Mutations in a minibinder against a Hadarchaeia protein

The target was the Nitrosopumilus output domain-containing protein from unclassified Candidatus Hadarchaeia.

Target sequence, possibly a single domain of the protein: MQEAEAKLVRDSFSSVMPYLAYPQELRSLIERTLGESAGIEVFIEGLRQAISAEADTTRKTDGQIFLNELRRRLPK

Starting sequence of the 76-residue minibinder: SPERRIVRIRVESDSADPRAIAEELLERARDARPGDLVIFDVELPDGEQVTVRFAIGGPGSNEFFFSDGSVVVLPN

Folding the sequences together gives this model.
């Protein structure tokens, strides 16, 4: 993954971290997904799938808050 | 990693307007302390559910993160 894309992902996480119930769990998922993803589009889809599979509404909402912020920051 | 205090509150809103919702939620969060994350489970007038996150002492004081990814900021 390009350094600029990884920075965008991590900056997005940092900006929403105060509003997350389980920030360390989401950070761990983000870092694993970054390591498995060749690019930002693969990262977003991988994270979307993990969030979709999450049974806990609170953790699912944490993931959605992050993804929405990341999408807002994506260049056109 | 340090555990934060999570306060969960159920609210029935008379309005679907995000600003009106946030104003009511701020009043209901009056007992929250710096470092708290407040999670509101909000029922809208049409019966739809929305989750709203609020954090005292977050980077944007009086910021309300809605589960659809929108953010409402109330003036001081």

All structures and binding outcomes described here were predicted by computation, and none was measured.

In the first round, the binder mutation Arg53Met made predicted binding much weaker. From the third strand, the arginine had hydrogen-bonded to the backbone of target Tyr19 and Thr58, lain against Thr61 and Ile65, and formed a salt bridge with Asp62. With methionine, the binder could not be placed reliably, suggesting that this position needed a hydrogen-bond donor as well as bulk. The starting design remained the incumbent, the best design so far and the basis for the next mutation.

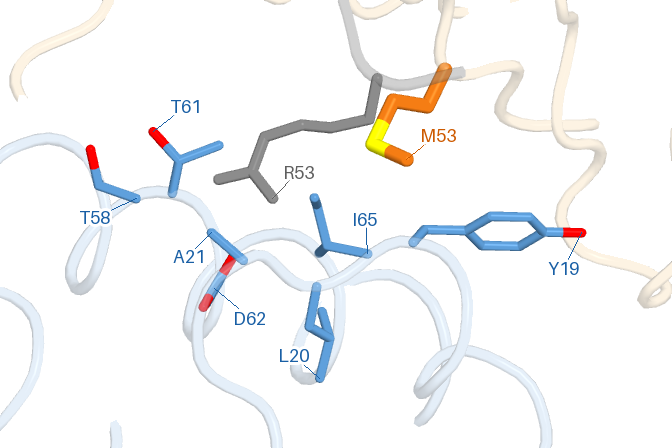
Arg53Met, with the old side chain in gray, the new one in orange, and target Tyr19, Leu20, Ala21, Thr58, Thr61, Asp62 and Ile65 in blue. Dashes in these pictures mark polar contacts in a single prediction; the text goes by what most predictions agree on, which may be fewer bonds.

Ile39Asn, on the binder's second strand, left predicted affinity essentially unchanged. Isoleucine had grazed target Thr58, whereas asparagine hydrogen-bonded to it. A new hydrogen bond often does little more than repay the cost of removing water from its partners, which may have happened here. The mutation was not kept.

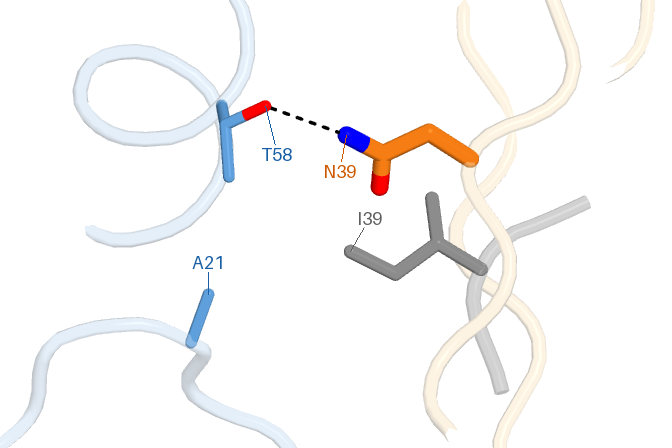
Ile39Asn beside target Ala21 and Thr58.

With Gly60Arg, in a binder loop, the modelled interface improved greatly. Glycine had made no lasting contact. Arginine formed a salt bridge with target Glu69, hydrogen-bonded to Ser15, and engaged Tyr19 through packing and a backbone hydrogen bond. Binder Arg53 also settled against target Tyr19, and binder Phe65 against Val16. These gains apparently outweighed the nearby positive charges of target Arg72 and Arg73, along with lost packing at Pro18 and a lost bond from binder Arg8 to target Thr58. This design became the incumbent.

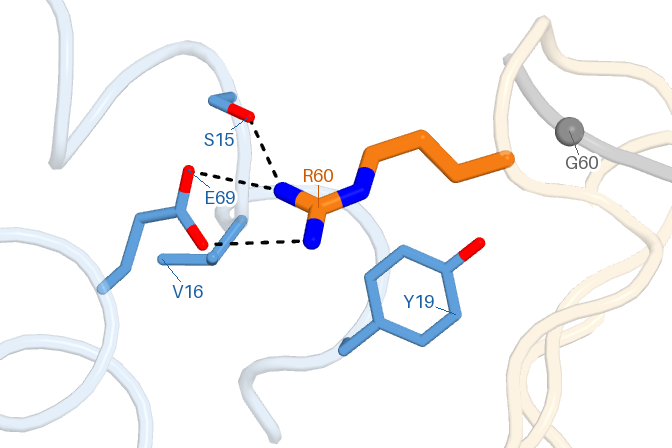
Gly60Arg with target Ser15, Val16, Tyr19 and Glu69.

Glu63Val, on the fourth strand, decreased predicted affinity and was discarded. Both side chains only brushed target Tyr19, so the cause may have been indirect. Binder Arg60 lost its bond to target Ser15, and both it and binder Arg53 stopped packing against Tyr19, although binder Arg8 regained its bond to Thr58.

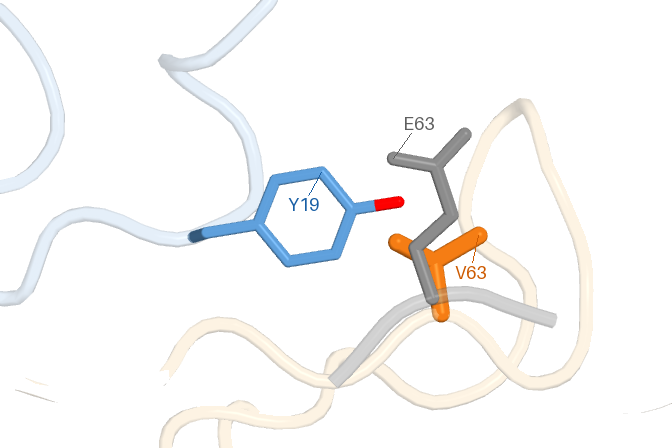
Glu63Val next to target Tyr19.

Gly69Asn, on the fifth strand, caused the modelled interface to deteriorate sharply. Glycine had made a backbone hydrogen bond to target Asn68, and the new asparagine both bonded to that residue and rested against it. These contacts did not explain the loss, and glycine was retained.

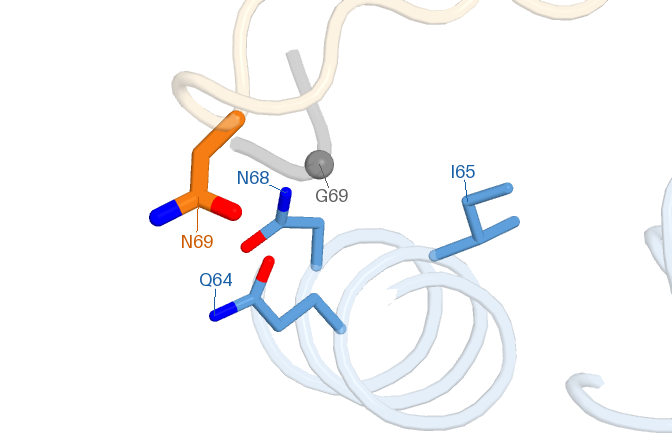
Gly69Asn with target Gln64, Ile65 and Asn68.

Gly69Thr made predicted binding much weaker as well. Threonine preserved the backbone bond to target Asn68 and added packing against it. Both replacements also restored contact between binder Arg4 and target Pro18, to no net benefit. The position may have depended on glycine's small size or backbone freedom, and the incumbent stood.

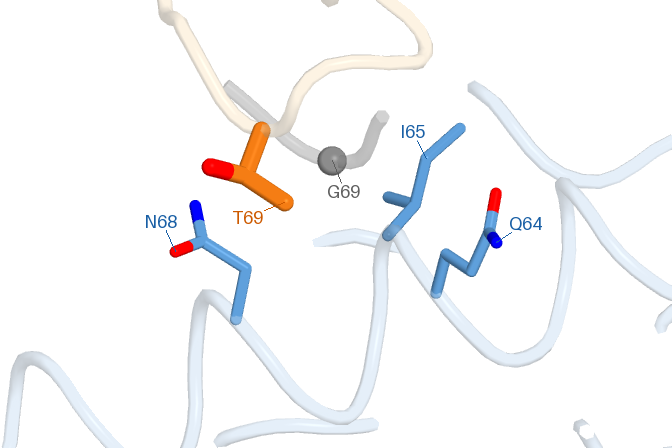
Gly69Thr with target Gln64, Ile65 and Asn68.

The charge reversal Asp68Arg, in the adjoining binder loop, decreased predicted affinity steeply and was dropped. Aspartate had lightly touched target Gln64, and arginine made equally faint contact with Asn68. Contacts with target Pro18 and Thr58 returned elsewhere, but binder Gly69 lost its backbone bond to Asn68, suggesting that the mutation had disturbed the neighbouring strand.

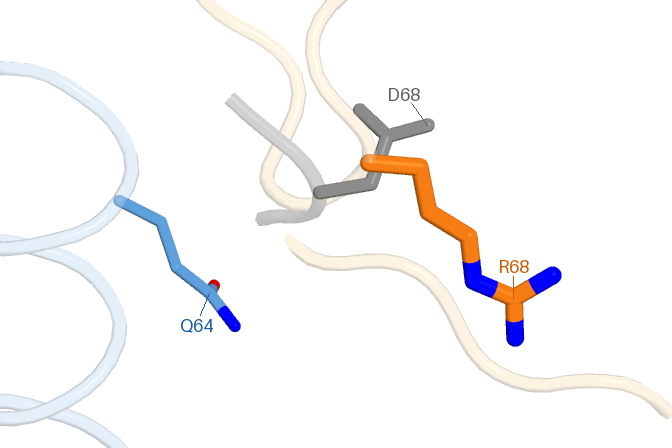
Asp68Arg near target Gln64.

Under Arg60Glu, predicted binding was far weaker than the incumbent's. Glutamate held none of the arginine's contacts with target Ser15, Tyr19 and Glu69, and binder Arg53 lost its packing against Tyr19. Although target Arg72 and Arg73 might have seemed natural partners for an acid, no steady pairing appeared. Repulsion from Glu69 may have added to the loss, and arginine stayed.

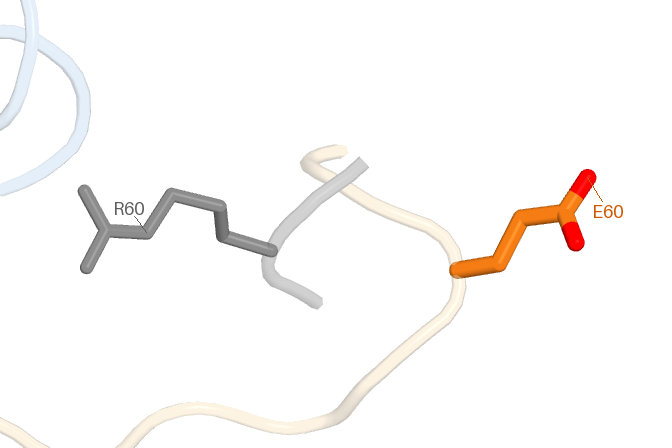
Arg60Glu, with the old binder superimposed on the new pose and no target residue near enough to draw.

Leu37Ile, on the second strand, made the modelled interface deteriorate greatly. Leucine had rested against target Tyr19 and Ala21, whereas isoleucine met Tyr19 and Leu20. The two side chains are isomers, so the result pointed to shape: branching closer to the backbone probably fitted this target loop less well. Leucine was kept.

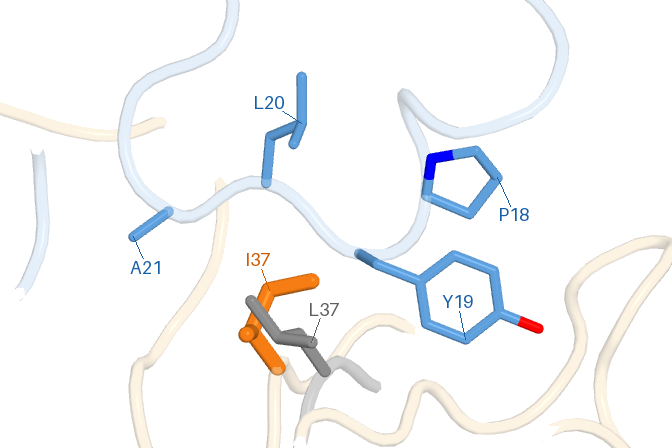
Leu37Ile against target Pro18, Tyr19, Leu20 and Ala21.

Ala55Thr, in a binder loop, had no appreciable effect on predicted binding. Alanine had contacted target Pro18 and Tyr19, while threonine contacted only Tyr19. The contact with Pro18 therefore seemed dispensable, and the incumbent was unchanged.

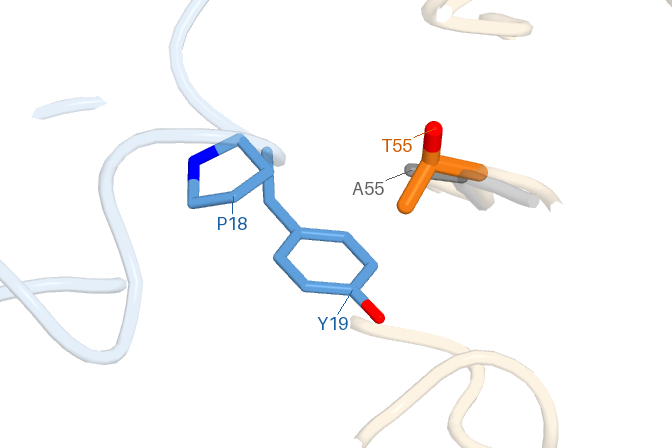
Ala55Thr beside target Pro18 and Tyr19.

After Ala55Val, predicted affinity again stayed about level. Valine touched target Pro18 and Tyr19 just as alanine had, and its extra hydrophobic bulk reached no new partner. It was not carried forward.

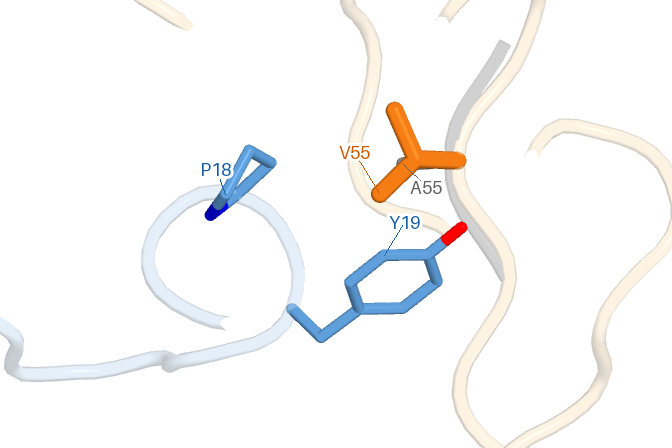
Ala55Val beside target Pro18 and Tyr19.

Arg60Val greatly decreased predicted affinity and was rejected. Short and uncharged, valine only skimmed target Tyr19 and gave up the bonds to Ser15 and Glu69. Binder Arg53 lost its packing against Tyr19, and binder Gly69 its bond to Asn68. Regained contacts, including a bond from binder Glu63 to Tyr19, did not compensate. Together with the glutamate result, this suggested that position 60 relied on arginine's reach, charge and hydrogen-bond donors.

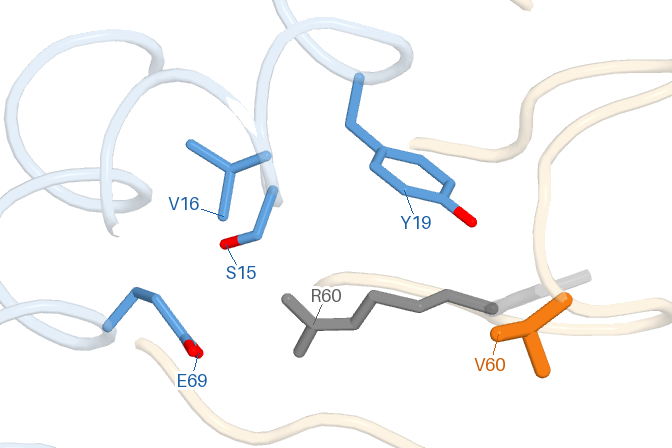
Arg60Val with target Ser15, Val16, Tyr19 and Glu69.

With Arg53His, predicted binding was stronger. Histidine kept the hydrogen bond to the backbone of target Tyr19 and the packing against Thr61 and Ile65. It gave up the Asp62 salt bridge, the bond to the Thr58 backbone and the packing against Tyr19. Elsewhere, binder Arg8 regained its bond to Thr58, and binder Phe65 left target Val16. The salt bridge was evidently dispensable, and a compact ring may have supplied the donor that methionine lacked with less flexibility than arginine. The new incumbent carried Arg53His + Gly60Arg.

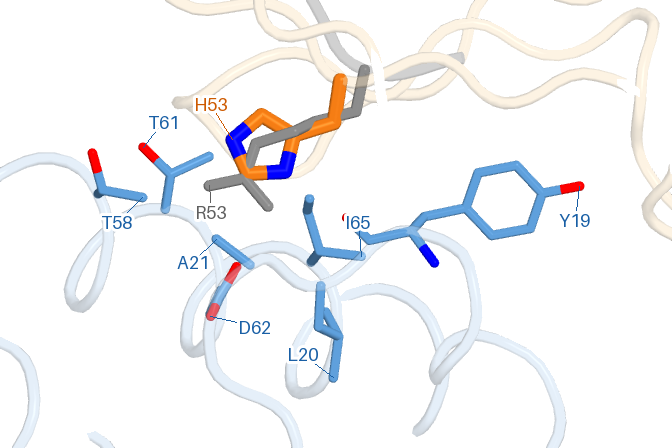
Arg53His among target Tyr19, Leu20, Ala21, Thr58, Thr61, Asp62 and Ile65.

In the next round, Val71His on the fifth strand made predicted binding weaker. Valine had scarcely reached target Asn68, whereas histidine leaned on Arg72, and binder Thr51 gained packing against Thr61. However, the hydrogen bonds from binder Gly69 to target Asn68 and from binder Arg4 to the Leu20 backbone disappeared. The exchange was apparently a poor one, and valine remained.

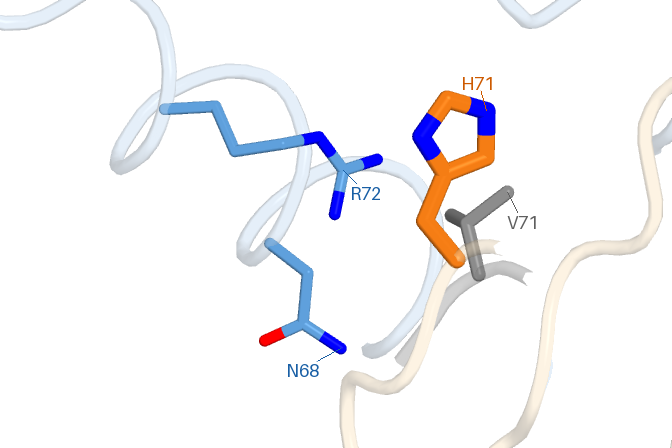
Val71His near target Asn68 and Arg72.

Leu37Arg caused a severe deterioration of the modelled interface and was set aside. In place of leucine's packing against target Tyr19 and Ala21, arginine lay against Pro18 and bonded to the Leu20 backbone. Binder Arg4 lost its own bonds to the backbone of Pro18 and Leu20, as though the two arginines competed for the same stretch of loop.

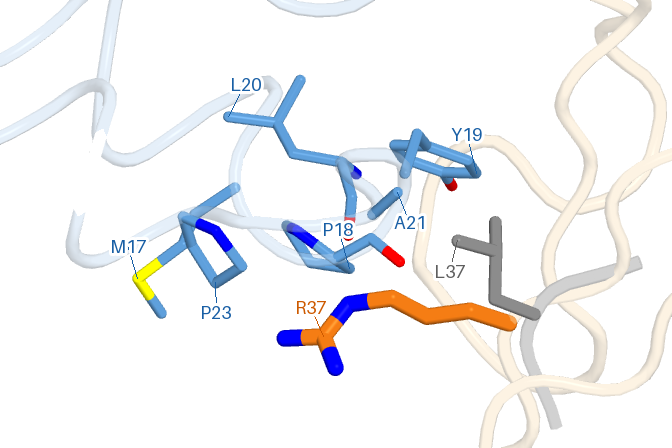
Leu37Arg with target Met17, Pro18, Tyr19, Leu20, Ala21 and Pro23.

Leu37Val decreased predicted affinity, though less severely, and was not adopted. Like isoleucine, valine branches next to the backbone, and it too contacted target Tyr19 and Leu20 while missing Ala21. Binder Arg4 gained a bond to the backbone of target Met17 and packing against Pro18 and Pro23, without making up the difference.

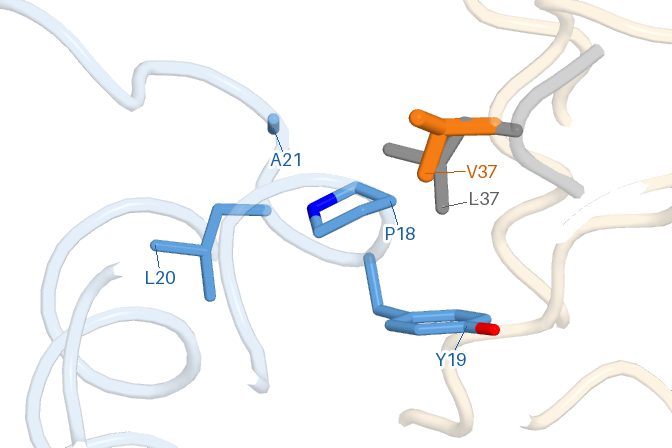
Leu37Val against target Pro18, Tyr19, Leu20 and Ala21.

With Leu37Phe, predicted binding was much weaker. The ring kept leucine's contacts with target Tyr19 and Ala21 and added Leu20, while binder Arg4 gained a bond to the Ala21 backbone. Yet binder Ile6 lost contact with Ala21, and binder Arg60 lost its bond to Ser15. Reaching Ala21 was thus insufficient, perhaps because the larger ring crowded its neighbours. The incumbent kept leucine.

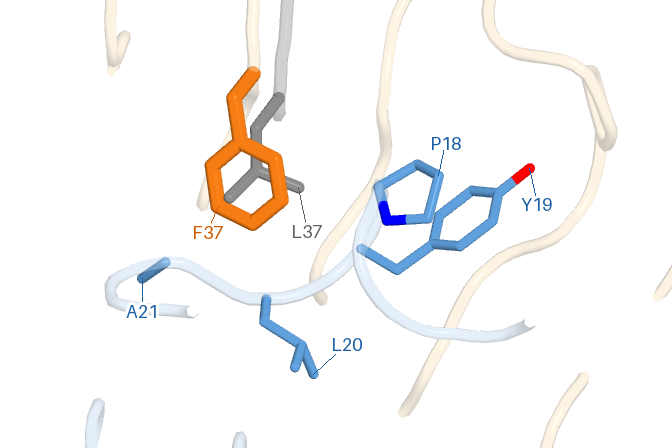
Leu37Phe against target Pro18, Tyr19, Leu20 and Ala21.

Thr51Ser, on the third strand, left the modelled interface about as good as before. Either residue made only glancing contact with target Thr57 and Thr61, so threonine's methyl group seemed to matter little. The mutation was not retained.

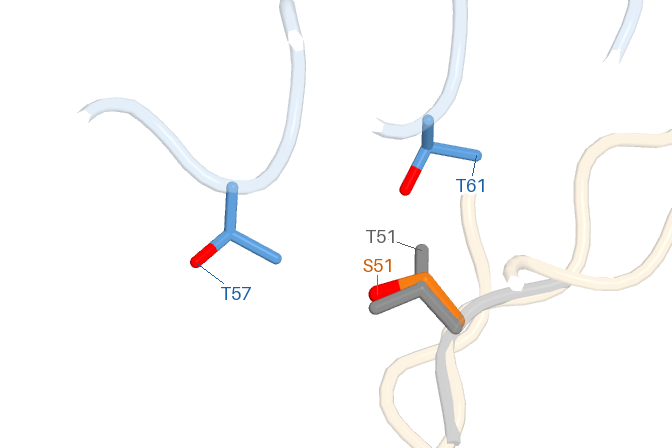
Thr51Ser near target Thr57 and Thr61.

Gln49Leu, on the same strand, made no clear difference to predicted affinity and was also left out. Neither side chain had a persistent contact with the target, so the added hydrophobic surface had no evident partner.

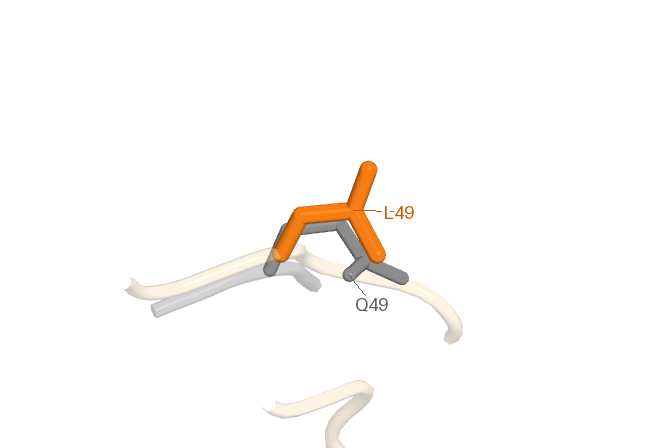
Gln49Leu, with no target residue near enough to draw.

The best design overall was Arg53His + Gly60Arg. Its interface was modelled with confidence, and its predicted binding was much stronger than that of the starting design.

Final sequence: SPERRIVRIRVESDSADPRAIAEELLERARDARPGDLVIFDVELPDGEQVTVHFAIGGPRSNEFFFSDGSVVVLPN

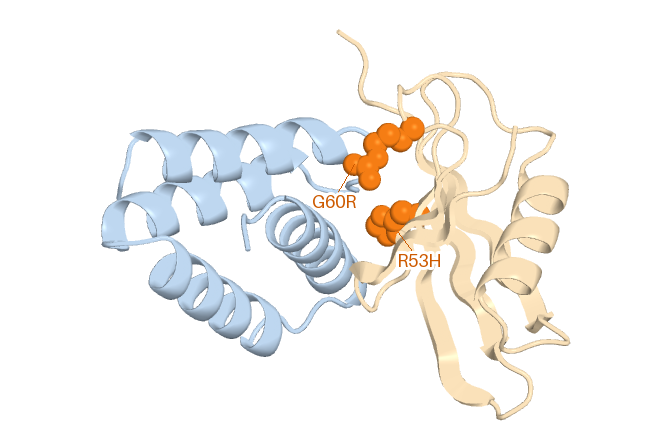
The whole final complex, with the target in pale blue, the binder in pale orange, and the side chains of Arg53His + Gly60Arg as orange spheres.

The predictions favored a binder that enclosed the target loop from Pro18 to Ala21, especially Tyr19, while reaching the neighbouring helices. At binder position 60 they favored arginine, a long cationic donor able to engage target Ser15, Tyr19 and Glu69. At position 53 they preferred histidine, which bonded to the Tyr19 backbone while resting against Thr61 and Ile65. Position 37 was best served by leucine against Tyr19 and Ala21, and position 69 by glycine with its backbone bond to Asn68. Binder Arg4, Ile6, Arg8, Phe65 and Ser67 supplied further contacts but were never mutated.

The predictions disfavored glutamate or valine at position 60, methionine at 53, and isoleucine, valine, phenylalanine or arginine at 37. They also went against the replacements tried for binder Glu63, Asp68, Gly69 and Val71, even where these added contacts. The mutations at positions 39, 49, 51 and 55 were tolerated but brought no clear predicted gain.